# Substitutions in a minibinder for a TNase-like protein

The target is a TNase-like domain-containing protein from Gammaproteobacteria.

Target sequence: MQRYLFAALLITTMPGSAEVITCRVIGIADGNAFSCRTAEGQRLRVRMAEIDAPDLKQPYGSQARQTLSSHVFGKDVFLTIKGRDDQGRTLARVRAGDVDVNSDMVRTGTAWAYRGQLNDRTLLDLEAVAREFKRGIWSLHKSEQQPPWEWRKQTRSAAR

Starting binder: MTQEQLQAVQEAMYDLNIDVFDFDPEEVLEAVEYILSGRTPPPRVELTPENLAIYEKLAEKLR

Modelled complex:
Amino acid sequence: MQRYLFAALLITTMPGSAEVITCRVIGIADGNAFSCRTAEGQRLRVRMAEIDAPDLKQPYGSQARQTLSSHVFGKDVFLTIKGRDDQGRTLARVRAGDVDVNSDMVRTGTAWAYRGQLNDRTLLDLEAVAREFKRGIWSLHKSEQQPPWEWRKQTRSAAR
Amino acid sequence: MTQEQLQAVQEAMYDLNIDVFDFDPEEVLEAVEYILSGRTPPPRVELTPENLAIYEKLAEKLR
Repeated sequence: MQRYLFAALLITTMPGSAEVITCRVIGIADGNAFSCRTAEGQRLRVRMAEIDAPDLKQPYGSQARQTLSSHVFGKDVFLTIKGRDDQGRTLARVRAGDVDVNSDMVRTGTAWAYRGQLNDRTLLDLEAVAREFKRGIWSLHKSEQQPPWEWRKQTRSAAR
Repeated sequence: MTQEQLQAVQEAMYDLNIDVFDFDPEEVLEAVEYILSGRTPPPRVELTPENLAIYEKLAEKLR
């Protein structure tokens, strides 16, 4: 007696499906980026998607690095892959435990919501609240609140 | 290796403007420990003249 398994292999391939991987954070570059190692031993260079924190040499830059470090350093994080940037870094939304790290960086005034390629509009609301309450970056003198993408234009040969 | 040791290595790297994307902190820690003690296993990374100079700066800062 032959038994045919018509297991409903609903192979749902959805365009734009997010790939999620686990990665242990081994180094923090700045408030935008870190390196991590997968269970397979691959080292990834991760750039946080949809936000932009001050570079290390910008005002609030070392504070932004330290804030990111407090969330992720030495931990296993979940990366929701959004693509790759022009430097070959993995663009990702990052979750550490129950914390949405990208959102928290904006909520605390530690990063801008990056409007150049923004899919999560709640980041704009989080930034507006952070500005209203003068959190982090927004407590600085106005001349020190230059967006990182404008700051980089001034230092265009700096590689990050 | 411990979290405290990795943190110290990264702080030294930041002070010397050494990028964690160019130098893996775990590999740096192995190299620095080898340089400072002489009794740890050789690091996994090859000690070329270029990267040895950087590891020696870091070792001196961490001494």

Every structure and outcome here is a computational prediction, with no laboratory measurement behind it.

## The binder's helices and connecting loop

Glu26, in the binder's second helix, rests on target Ile26 and forms a salt bridge with target Arg37. How does p.Glu26Arg alter recognition of the target?

Predicted recognition worsens against the starting design, which remains the reference, meaning the best design so far. The variant cannot be placed reliably, plausibly because the new arginine repels Arg37.

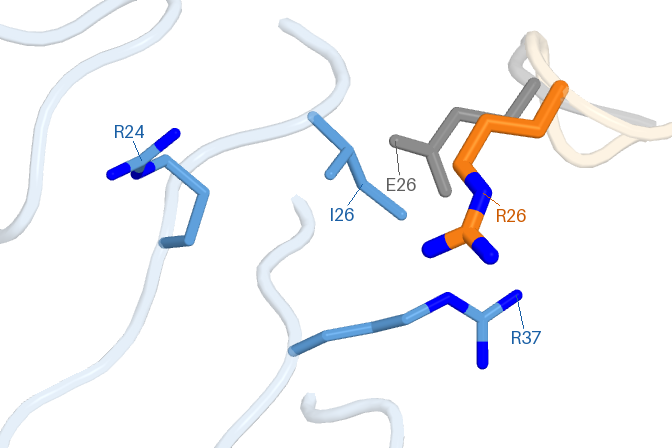
Binder p.Glu26Arg, old side chain gray and new orange, with target Arg24, Ile26 and Arg37 in blue. Each close-up shows one of several predicted models, with close polar atoms joined by dashes; the text goes by what most predictions agree on, which may be fewer bonds.

Tyr14, in the binder's first helix, lies against target Ile28 and Arg65 and hydrogen-bonds to the Ile28 backbone. Is p.Tyr14Phe worth synthesizing for tighter binding?

No, it is predicted to bind worse, and its docking is uncertain. Phenylalanine lacks only the hydroxyl, suggesting that this polar group matters.

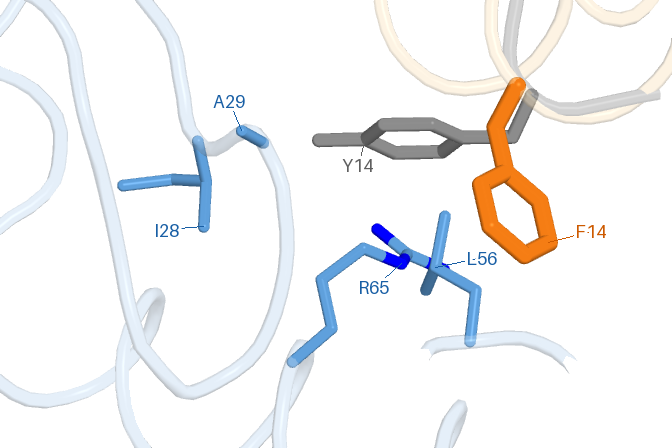
Binder p.Tyr14Phe laid onto the reference pose, with target Ile28, Leu56 and Arg65.

Binder Asn17, in the loop, only grazes target Lys57. Is p.Asn17Pro an upgrade when paired with p.Tyr14Gln, which replaces the ring against target Ile28 and Arg65?

No, it is a predicted downgrade, with no dependable bound structure. Either losing the ring or constraining the loop could be responsible.

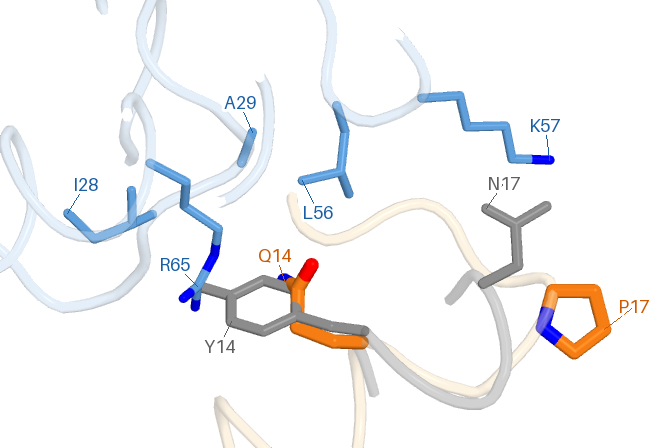
Binder p.Tyr14Gln and p.Asn17Pro with target Ile28, Lys57 and Arg65.

Binder Gln10, in the first helix, touches target Gly27 and Phe73 and hydrogen-bonds to the Ile28 backbone. Binder Phe21, in the loop, nestles among target Ala29, Ala33, Phe34, Ser35 and Arg45. What is the effect of p.Gln10Met with p.Phe21Tyr?

Unfavourable: predicted binding suffers, and no clear arrangement emerges. Methionine gives up the hydrogen-bonding amide, while tyrosine's hydroxyl may crowd its site; their effects cannot be separated.

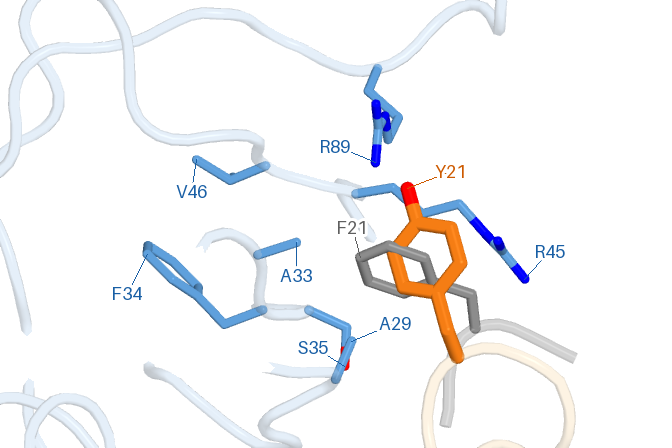
Binder p.Phe21Tyr with target Ala29, Phe34 and Arg45.

Binder Gln7, in the first helix, just brushes target Ser69 and Phe73, while binder Glu26 pairs with target Arg37. Is p.Gln7Phe with p.Glu26Asp worth pursuing?

Yes, it is predicted to bind better and becomes the reference. Phe7 settles on Phe73, and Asp26 keeps the salt bridge. Binder Gln3, Pro25 and Glu27 also gain contacts with target Phe73, Ile26 and Arg37, respectively. Aromatic packing may help, though neither substitution is tested alone.

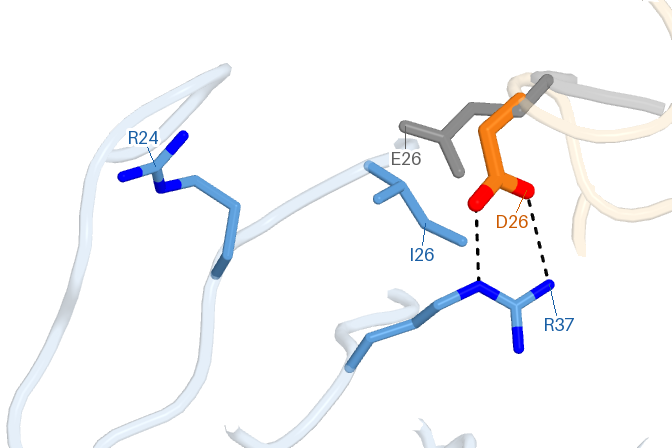
Binder p.Glu26Asp with target Arg24, Ile26 and Arg37.

Binder Glu27, in the second helix, now forms a salt bridge with target Arg37. Does p.Glu27Met reduce affinity?

Yes, predicted affinity falls sharply, leaving no trustworthy pose. With the short Asp26 next door, this reference may depend on a second carboxylate to hold Arg37.

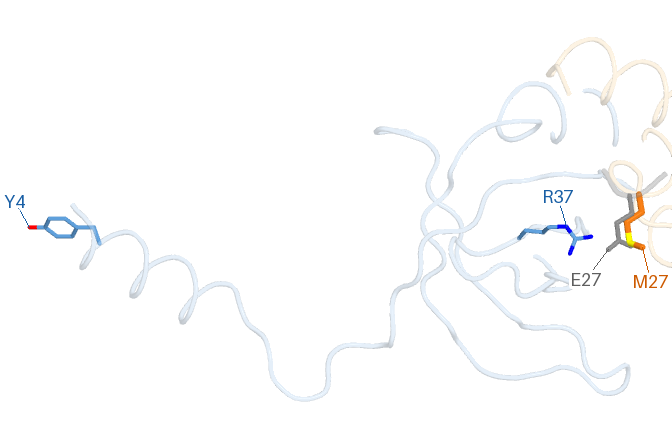
Binder p.Glu27Met with target Tyr4 and Arg37.

Binder Phe7 leans on target Phe73. Binder Phe21 occupies the site around target Phe34, its backbone hydrogen-bonded to target Arg43. How do p.Phe7Arg and p.Phe21Trp together alter recognition?

Predicted recognition worsens. Both new side chains keep their packing partners, but the backbone bond shifts to target Arg45, and binder Gln3 and Val20 leave target Phe73 and Gly27, respectively. The larger ring or added charge may nudge the binder out of position.

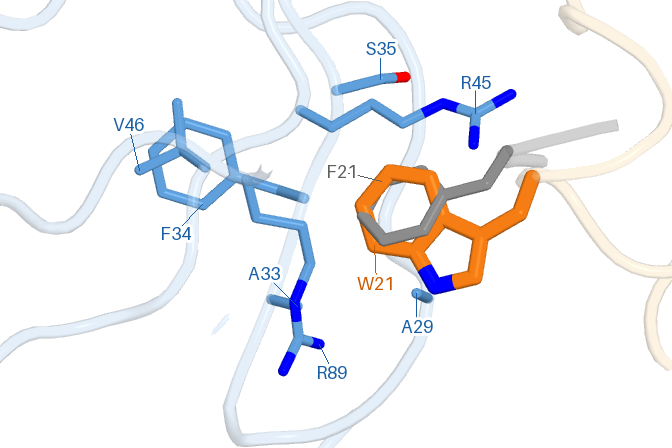
Binder p.Phe21Trp with target Ala29, Phe34 and Arg45.

Binder Gln3, early in the first helix, touches target Phe73 and Gly74, while binder Asp26 meets target Ile26 and Arg37. Is p.Gln3Asn with p.Asp26Glu worth synthesizing?

Yes, predicted binding improves greatly, making this the reference. Asn3 hydrogen-bonds to the Gly74 backbone, and the restored Glu26 bridges both target Arg24 and Arg37, probably through its longer reach. Binder Val20 gains a backbone hydrogen bond to target Arg43, while binder Glu27 loses its salt bridge and Gln10 some packing. Either substitution could drive the gain.

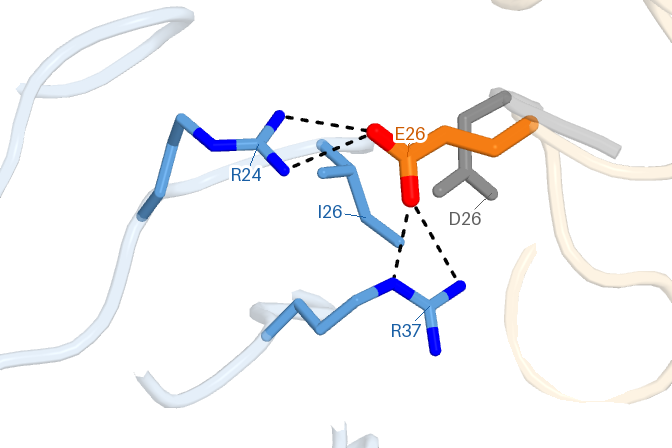
Binder p.Asp26Glu with target Arg24, Ile26 and Arg37.

Binder Pro25 and Glu26 both rest on target Ile26, with the glutamate holding target Arg24 and Arg37. Is p.Pro25Trp with p.Glu26Arg an upgrade?

No, it is a large predicted downgrade, without a credible docked structure. Charge repulsion is again a likely cause, and tryptophan's bulk may add to it.

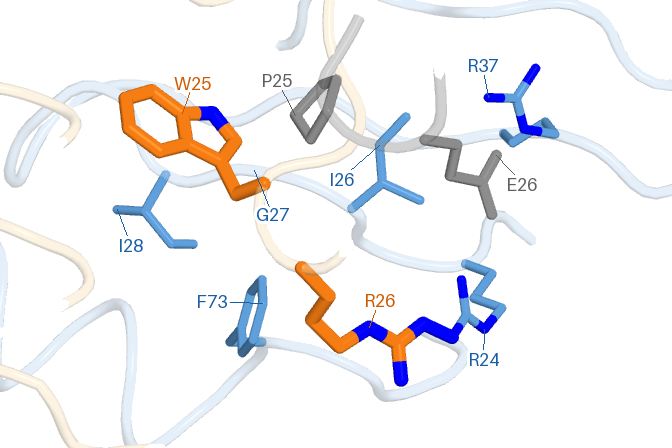
Binder p.Pro25Trp and p.Glu26Arg with target Arg24, Ile26 and Arg37.

## The target's strands and the Phe73 patch

Binder Gln10 hydrogen-bonds to the target's Ile28 backbone and touches its Phe73. How would you characterise p.Gln10Asn?

Favourable: predicted binding improves, and this variant becomes the reference. Asn10 leaves Phe73, lies against target Gly27 and bonds to the backbones of both target Ile26 and Ile28. The shorter side chain seems to align its amide better with this strand.

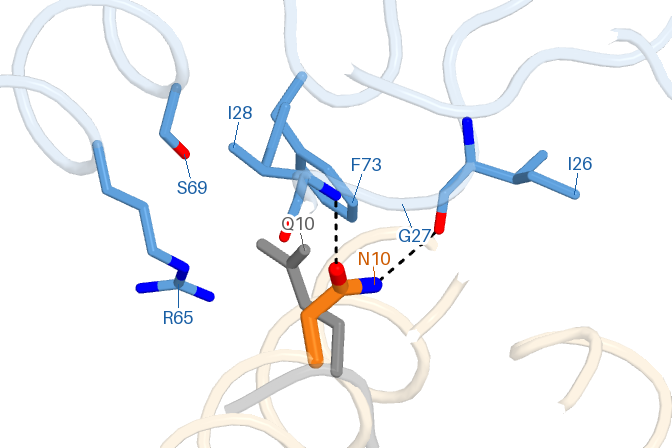
Binder p.Gln10Asn with target Ile26, Gly27 and Ile28.

Binder Phe21 now contacts target Ala29, Ala33, Phe34, Ser35, Arg45 and Arg89. Is p.Phe21Ile worth pursuing?

No, it is expected to bind worse. Ile21 keeps the backbone bond to target Arg43 but packs against only Ala29 and Arg45. A smaller, branched side chain apparently cannot fill the site as the flat ring does.

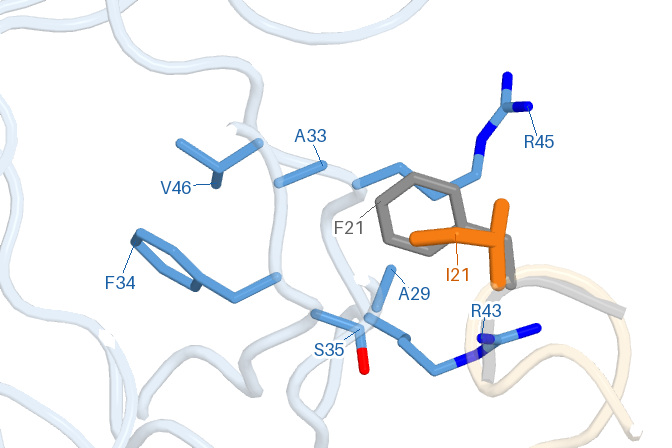
Binder p.Phe21Ile with target Ala29, Phe34, Arg43 and Arg45.

Binder Asn3 bonds to the target backbone at Gly74, and binder Asn10 at Ile26 and Ile28. Does p.Asn3Phe with p.Asn10Gln reduce affinity?

Yes, modelled affinity decreases. Phe3 lies on target Phe73 and Gly74, while Gln10 keeps the Ile28 bond and adds one to target Arg65. These contacts apparently fail to repay the lost bonds to Gly74 and Ile26.

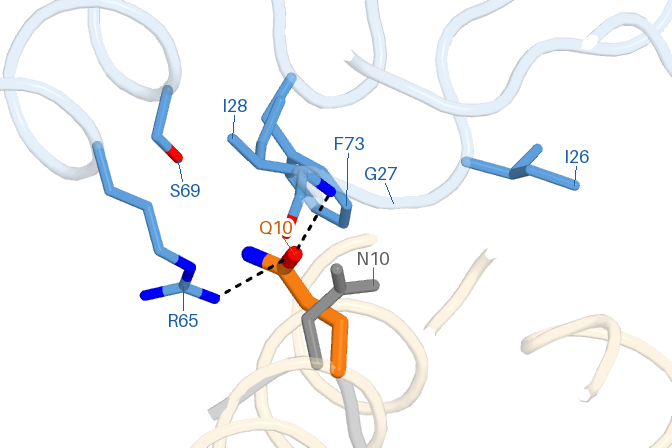
Binder p.Asn10Gln with target Ile26, Ile28 and Arg65.

The same two backbone-bonded asparagines can each be lengthened by one carbon. How does p.Asn3Gln with p.Asn10Gln alter recognition?

Predicted recognition worsens. Binder Gln3 merely touches target Gly74, and binder Gln10 again trades target Ile26 for Arg65. Both amides are retained, so their placement is the likely problem.

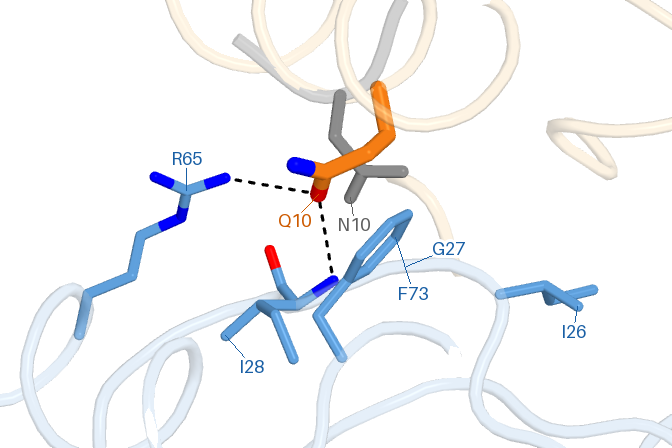
Binder p.Asn10Gln with target Ile26, Ile28, Arg65 and Phe73.

## The loop's contacts and the face of the first helix

In the binder's loop, Asp24 forms salt bridges with target Arg37 and Arg43, and Phe21 fills the site around target Phe34. Is p.Phe21Tyr with p.Asp24Tyr worth synthesizing?

No, it is predicted to bind far worse. Tyr21 adds hydrogen bonds to the target's Phe34 and Val46 backbones, but Tyr24 only rests on Arg43. Binder Glu27 picks up Arg43, while binder Leu6 loses its packing and Val20 its backbone bond. Losing Asp24's charge is plausibly costly, although Tyr21 may share the blame.

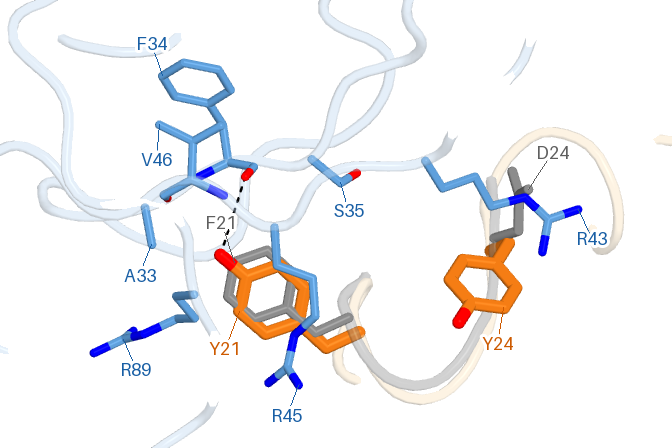
Binder p.Phe21Tyr and p.Asp24Tyr with target Phe34, Arg43 and Val46.

Binder Phe21 reaches target Ala33 and Arg89 among its partners, and binder Glu26 engages target Arg24, Ile26 and Arg37. Is p.Phe21Met with p.Glu26Asp an upgrade?

No, it is a predicted downgrade. Met21 misses Ala33 and Arg89, and Asp26 retains only the Arg37 salt bridge. Thinner packing and shorter reach may both contribute.

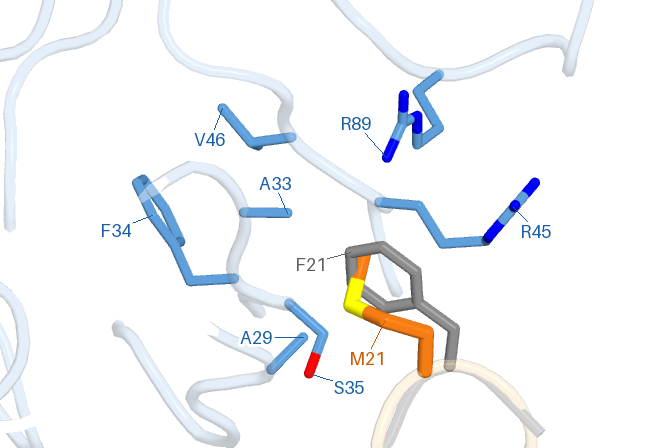
Binder p.Phe21Met with target Ala33, Phe34, Arg45 and Arg89.

Binder Phe7 sits against target Phe73, and binder Asn10 bonds to target Ile26 and Ile28. What is the effect of p.Phe7Asp with p.Asn10Gln?

Strongly unfavourable: predicted binding drops steeply. Asp7 scarcely reaches Phe73, and Gln10 loses the Ile26 bond. Binder Asn3, Leu6 and Tyr14 lose contacts with target Gly74, Ile26 and Leu56, respectively, though Tyr14 gains hydrogen bonds to target Ile28 and Arg65. The other p.Asn10Gln variants suffer less, suggesting that a small, charged residue beside Phe73 adds to the damage.

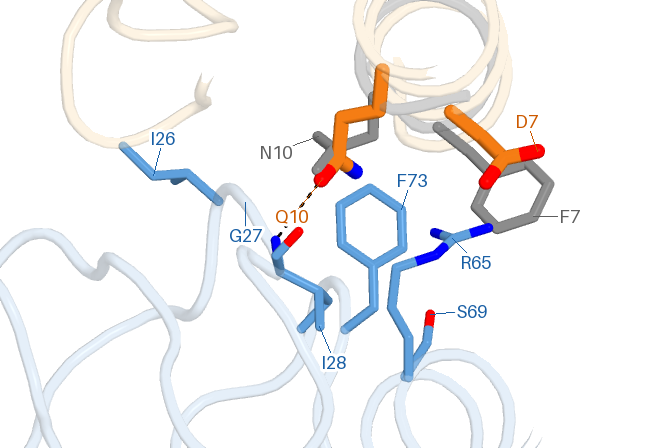
Binder p.Asn10Gln and p.Phe7Asp with target Ile26, Ile28 and Phe73.

Binder Glu11, in the first helix, forms a salt bridge with target Arg65. Is p.Glu11Tyr worth pursuing?

No, it is predicted to bind worse. Tyr11 finds no consistent partner on the target, so the charge pair seems to be lost without compensation.

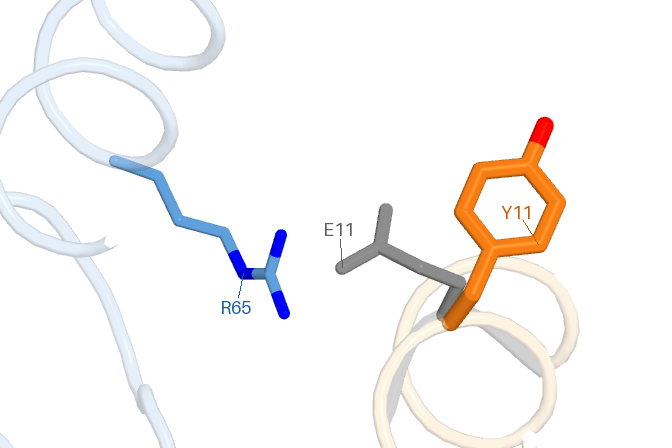
Binder p.Glu11Tyr with target Arg65.

## The whole interface

The best design carries p.Gln3Asn, p.Gln7Phe and p.Gln10Asn, with position 26 back at glutamate. It is predicted to bind far better than the starting design, with a confidently modelled interface.

Final binder: MTNEQLFAVNEAMYDLNIDVFDFDPEEVLEAVEYILSGRTPPPRVELTPENLAIYEKLAEKLR

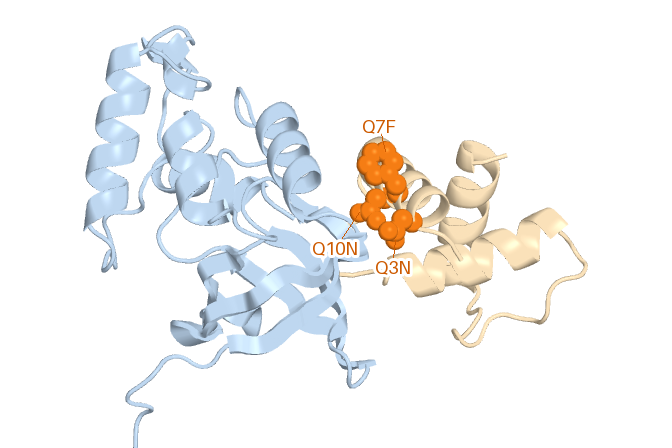
The final complex, target pale blue and binder pale orange, with side chains that differ from the start as orange spheres.

On the binder's first helix, the predictions favour short amides that bond to the target backbone: Asn10 at target Ile26 and Ile28 and, less certainly, Asn3 at target Gly74. They also favour hydrophobic Leu6 and Phe7 against target Phe73, and Tyr14 against target Leu56 and Arg65. In the binder's loop, Val20 covers target Gly27 to Ala29, and phenylalanine suits position 21 best, although only isoleucine is compared with it in isolation.

The target's arginines appear to call for acids on the binder: Glu11 for Arg65, Asp24 for Arg37 and Arg43, and Glu26 for Arg24 and Arg37. The predictions argue against removing or reversing those charges, lengthening the two asparagines, placing a charge at position 7, or replacing Tyr14 or Phe21.